A glutamine, set in a loop between a leucine and a phenylalanine and just beyond a pair of aspartates, marks the binding site on the target, a Rieske domain-containing protein from unclassified Chitinophagaceae. The binder is a 70-residue helical miniprotein. All structures and binding effects here are computed and would need experimental confirmation.

Target sequence: MNRRKFITTGCIACTGLGFLSTVIQSCAAVKYSTGVLNENGILIDVKDFETKNGVRNYVIVRHDDLQFPICVYKIDEINYSALLMRCTHQGAELQVAGDQLTCPAHGSEFDKWGKVTQSPAAENLRSFPVSIAGNQLFIDLRKKV

Starting binder: DKEREIRRLFREFREIFRELSESYRNDENFSNMARRAMKTMKKLRKNGLSSTELRKELKRMLLLLRIQIP

At the start, binder helix 3 lies across the site: R60 meets target L37, N38 and E39, while L63, L64 and I67 cover a largely nonpolar surface that includes target L37, L66, F128 and L141. Binder Y24 and Q68 touch the loop glutamine, target Q67.

When I69→F is modeled, the complex is stabilized, and the edit is kept. In the binder's terminal loop, isoleucine has no steady contact, whereas phenylalanine grazes target Q67. Binder I67 also gains target L84, and binder P70 gains target R86, so the benefit may come from better seating of the chain's end.

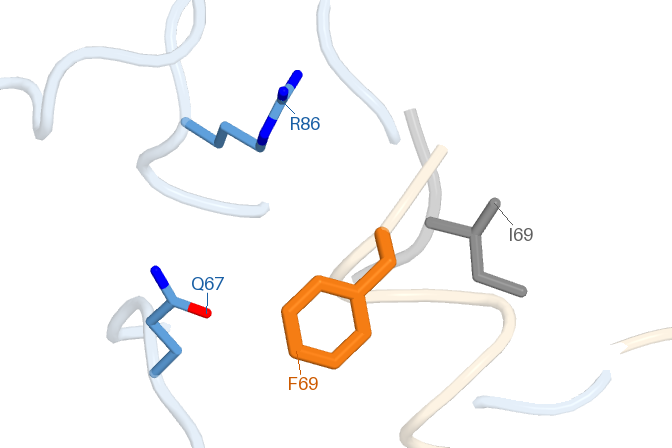
I69→F near target Q67 and R86, with the old side chain gray, the new one orange and target residues blue. The close-ups each come from a single predicted structure, whose polar contacts are dashed; the text follows the consensus of the predictions, so the two can differ.

For R60→K/I67→A, the calculation gives tighter binding than the best design so far, and both helix 3 edits are carried forward. Lysine still lies along target L37, N38 and E39 but lacks arginine's salt bridge to target D65. Alanine gives up target L84 and L141, retains F128 and forms a backbone hydrogen bond to target R126. Elsewhere, binder D27 pairs with target R86, and binder N29 engages target Q67 and F68. Neither edit can be credited alone.

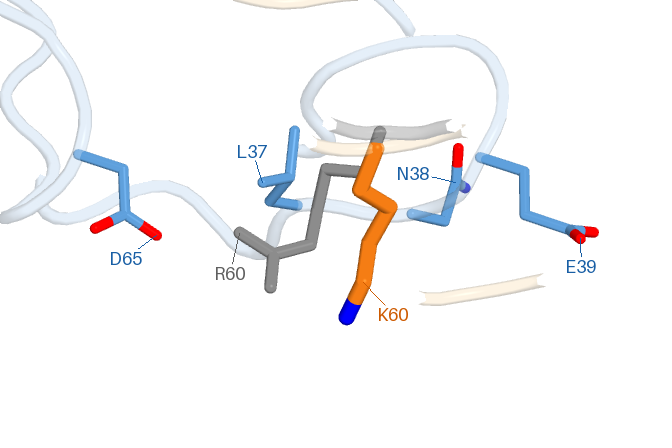
R60→K with target L37, N38, E39 and D65.

The R36→E mutant is a weaker predicted binder than the best design so far and is dropped. Arginine, on helix 2, hydrogen-bonds to target Q67; glutamate holds no steady contact. Its negative charge is probably also unwelcome near target D64 and D65.

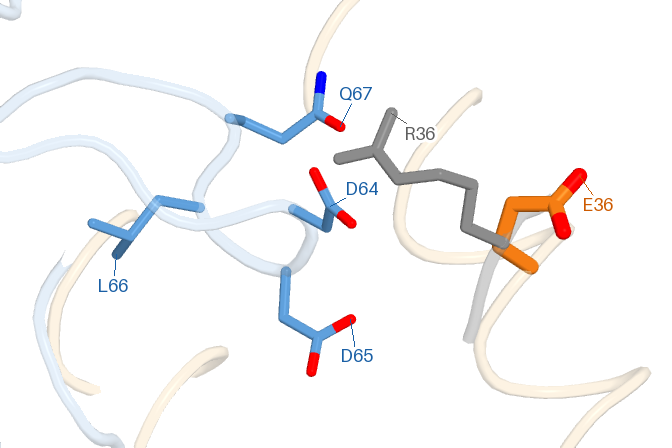
R36→E with target D64, D65, L66 and Q67.

According to the prediction, K60→L makes the binder no better or worse at holding the target, so lysine stays. Leucine keeps target L37 and N38 and lets go of E39, which forms a salt bridge with binder K59 instead. A positive charge at binder position 60 thus appears dispensable.

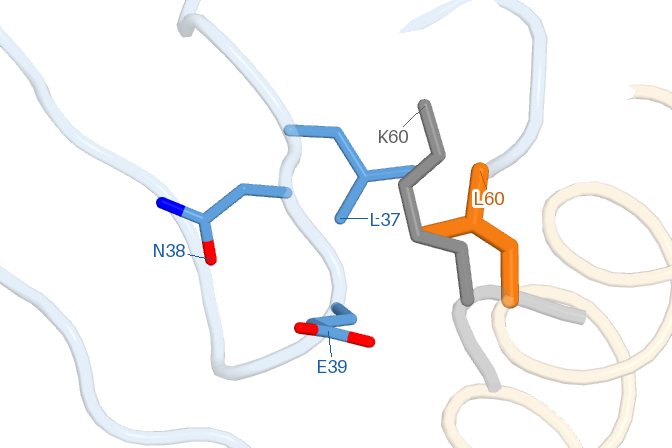
K60→L with target L37, N38 and E39.

L64→H pushes predicted binding sharply downward and is discarded. Leucine, on helix 3, rests against target L37 and D65; with histidine, the model cannot place the binder reliably. A polar ring is presumably a poor substitute for an aliphatic side chain beside the target's leucine.

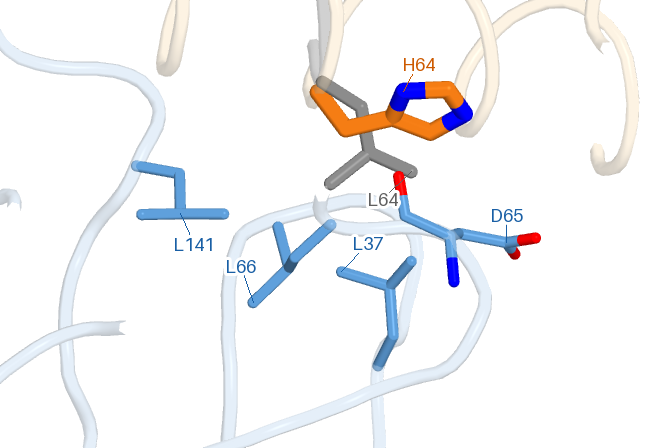
L64→H with target L37, D65, L66 and L141.

Modeling K60→W strongly destabilizes the complex, and lysine is retained. Tryptophan touches target N38 and E39 but loses L37. Binder N29 and R36 lose their hydrogen bonds to target Q67, but that also happens with leucine at no predicted cost. The likelier cause is a bulky ring that cannot settle against target L37.

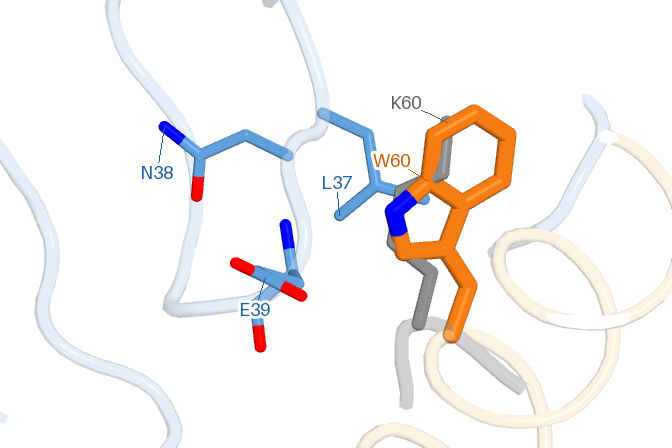
K60→W with target L37, N38 and E39.

Computed binding is essentially unaltered by L63→I, which is not adopted. Leucine contacts target N40, L141 and R142; isoleucine keeps N40 and L141 and trades R142 for E39. This helix 3 position seems to accept either shape of a medium-sized aliphatic side chain.

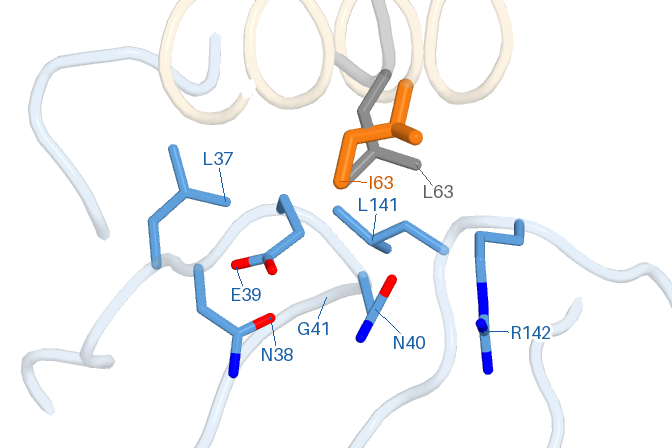
L63→I with target L37 through G41, L141 and R142.

With L64→R, the binder is predicted to be far weaker than the best design so far, and leucine stays. Arginine preserves the contacts with target L37 and D65, adds L66 and hydrogen-bonds to the D65 backbone. These additions do not explain the result; burying a charge among the target's leucines may cost more than they return. As with histidine, a polar group seems ill suited here.

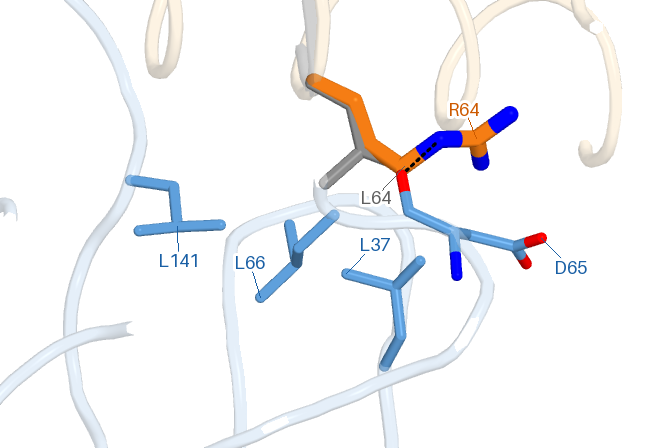
L64→R with target L37, D65, L66 and L141.

The prediction for R36→V/K56→N is a binder worse at holding the target, and neither edit is kept. Valine loses arginine's hydrogen bond to target Q67, while asparagine on helix 3 only brushes target E39, against which lysine rests. Both edits remove a long, positive side chain near acidic target residues, and their shares cannot be separated.

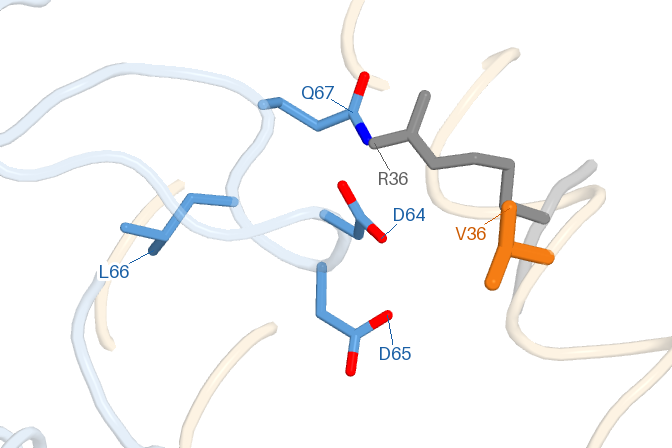
R36→V with target D64, D65, L66 and Q67.

K56→E/L63→A drives predicted binding steeply down, and the pair is rejected. No dependable arrangement of the complex emerges. Glutamate would bring like charge toward target E39, and alanine would remove most of the side chain that covers target N40, L141 and R142. Either or both could be responsible.

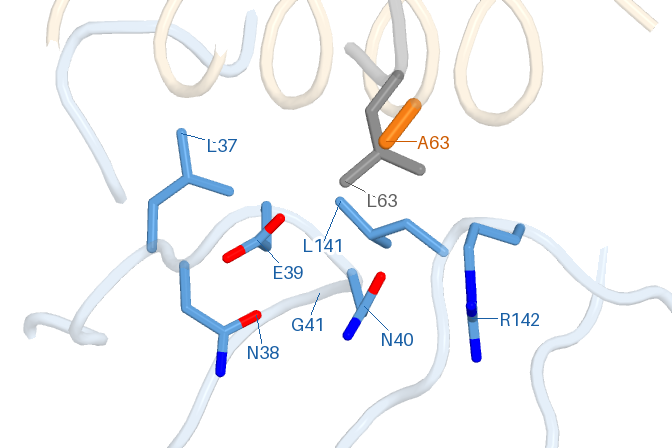
L63→A with target L37 through G41, L141 and R142.

When A67→V is modeled, the complex becomes more stable, and this mutant becomes the best design so far. Valine loses alanine's backbone hydrogen bond to target R126 but touches L141 as well as F128, probably filling this hydrophobic patch more fully. Binder Q68 gains a backbone hydrogen bond to target R86, while binder D27 loses its salt bridge to that residue.

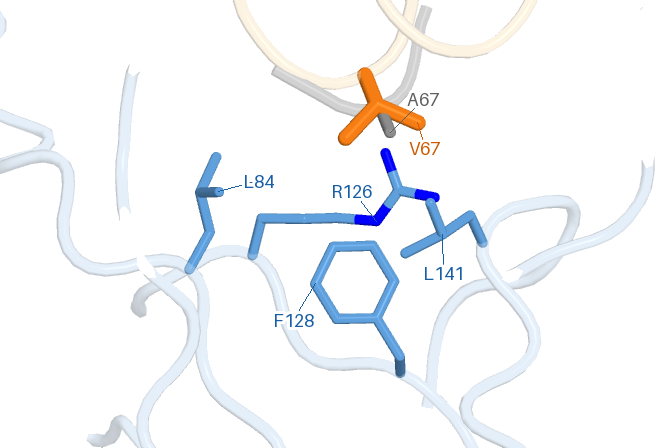
A67→V with target L84, R126, F128 and L141.

The calculation for M33→A gives tighter binding, and the edit is carried forward. Methionine and alanine both touch target Q67 from helix 2, and binder Q68 now also reaches target F68. The smaller side chain may let the target loop nestle closer, although the contacts alone do not establish this.

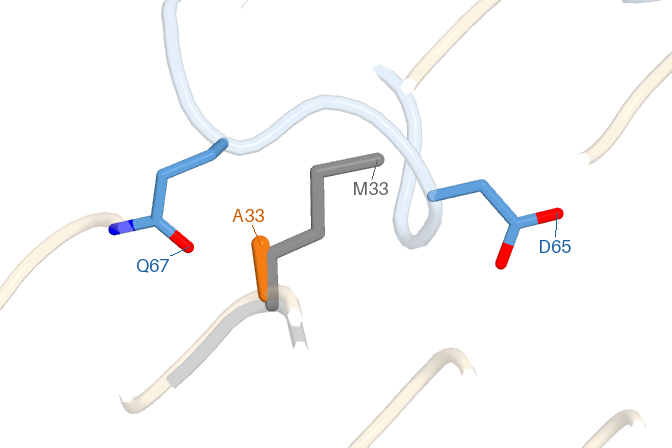
M33→A with target D65 and Q67.

The N29→K mutant is comparable in predicted binding to the best design so far, so asparagine remains on helix 2. Asparagine hydrogen-bonds to target Q67 and the G91 backbone. Lysine bonds to the Q67 backbone, still touches target F68 and forms a salt bridge with target E93, while binder R36 shifts from target Q67 to D65. One polar network apparently substitutes for another.

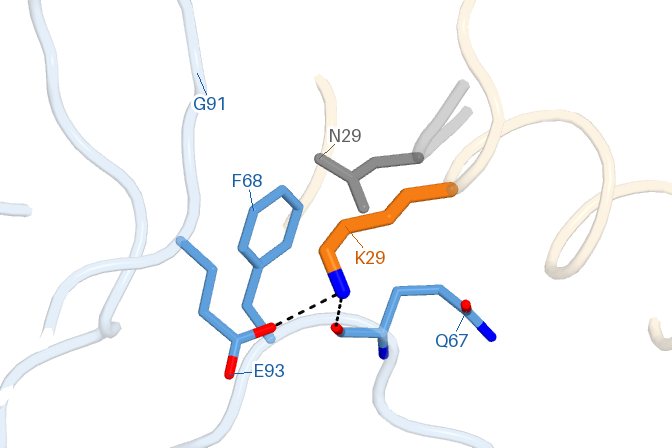
N29→K with target Q67, F68, G91 and E93.

According to the prediction, D27→N leaves the binder much worse at holding the target, and it is discarded. Aspartate, in the loop before helix 2, only skims target Q90, and asparagine has no steady contact, which is too small a difference to explain the loss. Binder A33, R36 and K60 also lose contacts as others form nearby, suggesting a shifted interface. The negative charge may help steer the binder toward target R86, its partner in some mutants.

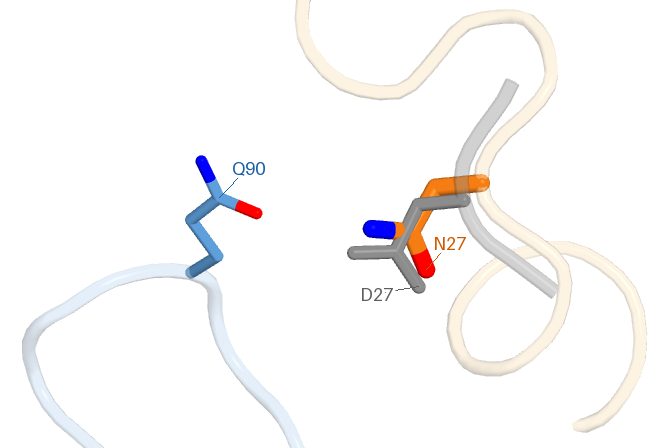
D27→N with target Q90.

K59→R moves predicted binding in neither direction and is not kept. Arginine rests more fully against target E39, which lysine only grazes from helix 3. The charge is unchanged, and extra contact at this edge of the site seems to add little.

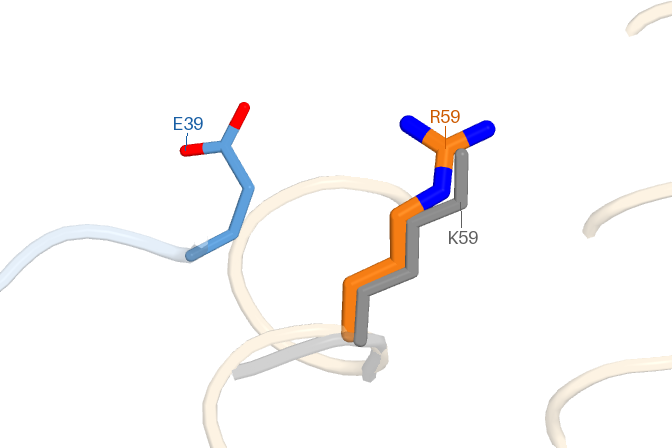
K59→R with target E39.

When V67→I is modeled, the complex is essentially unaffected, and valine stays. Isoleucine, the starting residue, keeps target F128 and L141 and adds R126. Valine apparently already fills the useful space. Since both do better than or match what alanine's replacement achieves, the earlier gain from R60→K/I67→A is no evidence that this position needs to be small.

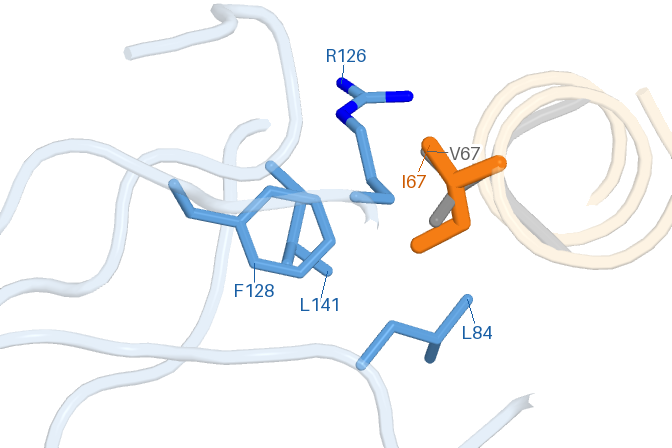
V67→I with target L84, R126, F128 and L141.

Computed binding is far weaker with L63→F, which is rejected. Phenylalanine keeps target L141 and R142 but loses N40, while binder K56 loses target E39 and binder K60 loses target N38. The ring probably lifts helix 3 away from this stretch of the target, which both leucine and isoleucine fit.

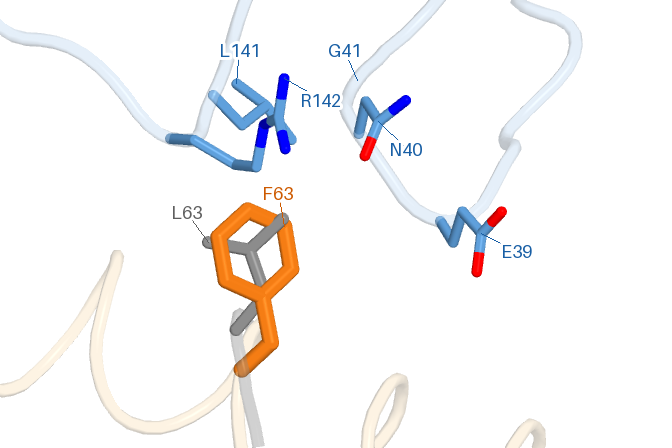
L63→F with target E39, N40, G41, L141 and R142.

The best design overall carries M33→A/R60→K/I67→V/I69→F. It is predicted to bind far better than the starting design, with a confidently modeled interface.

Final binder: DKEREIRRLFREFREIFRELSESYRNDENFSNAARRAMKTMKKLRKNGLSSTELRKELKKMLLLLRVQFP

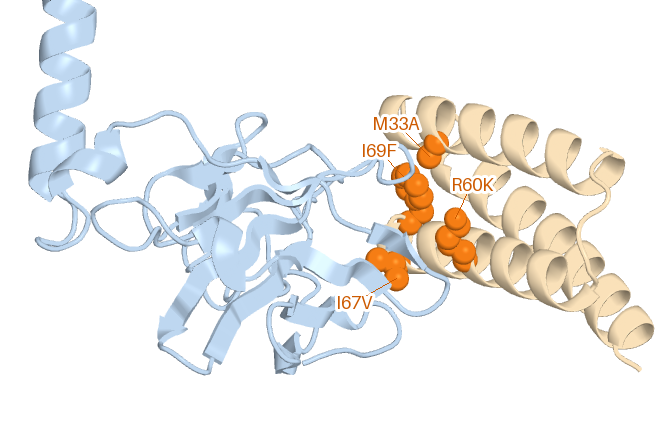
The final complex, with the target pale blue, the binder pale orange and side chains that differ from the start as orange spheres.

For this target, the predictions favor an aliphatic face of moderate size on binder helix 3: leucine at 64 against target L37, leucine or isoleucine at 63 against target N40 and L141, and valine or isoleucine at 67 against target F128 and L141. Binder position 60 accepts lysine or leucine. Around target Q67 and F68, they favor binder asparagine or lysine at 29, alanine at 33, arginine at 36 and phenylalanine at 69, with the original Q68 hydrogen-bonding to the target backbone. They disfavor large aromatic rings at binder positions 60 and 63, polar or charged groups at 64, glutamate at 36, and replacing the binder's D27 with neutral asparagine.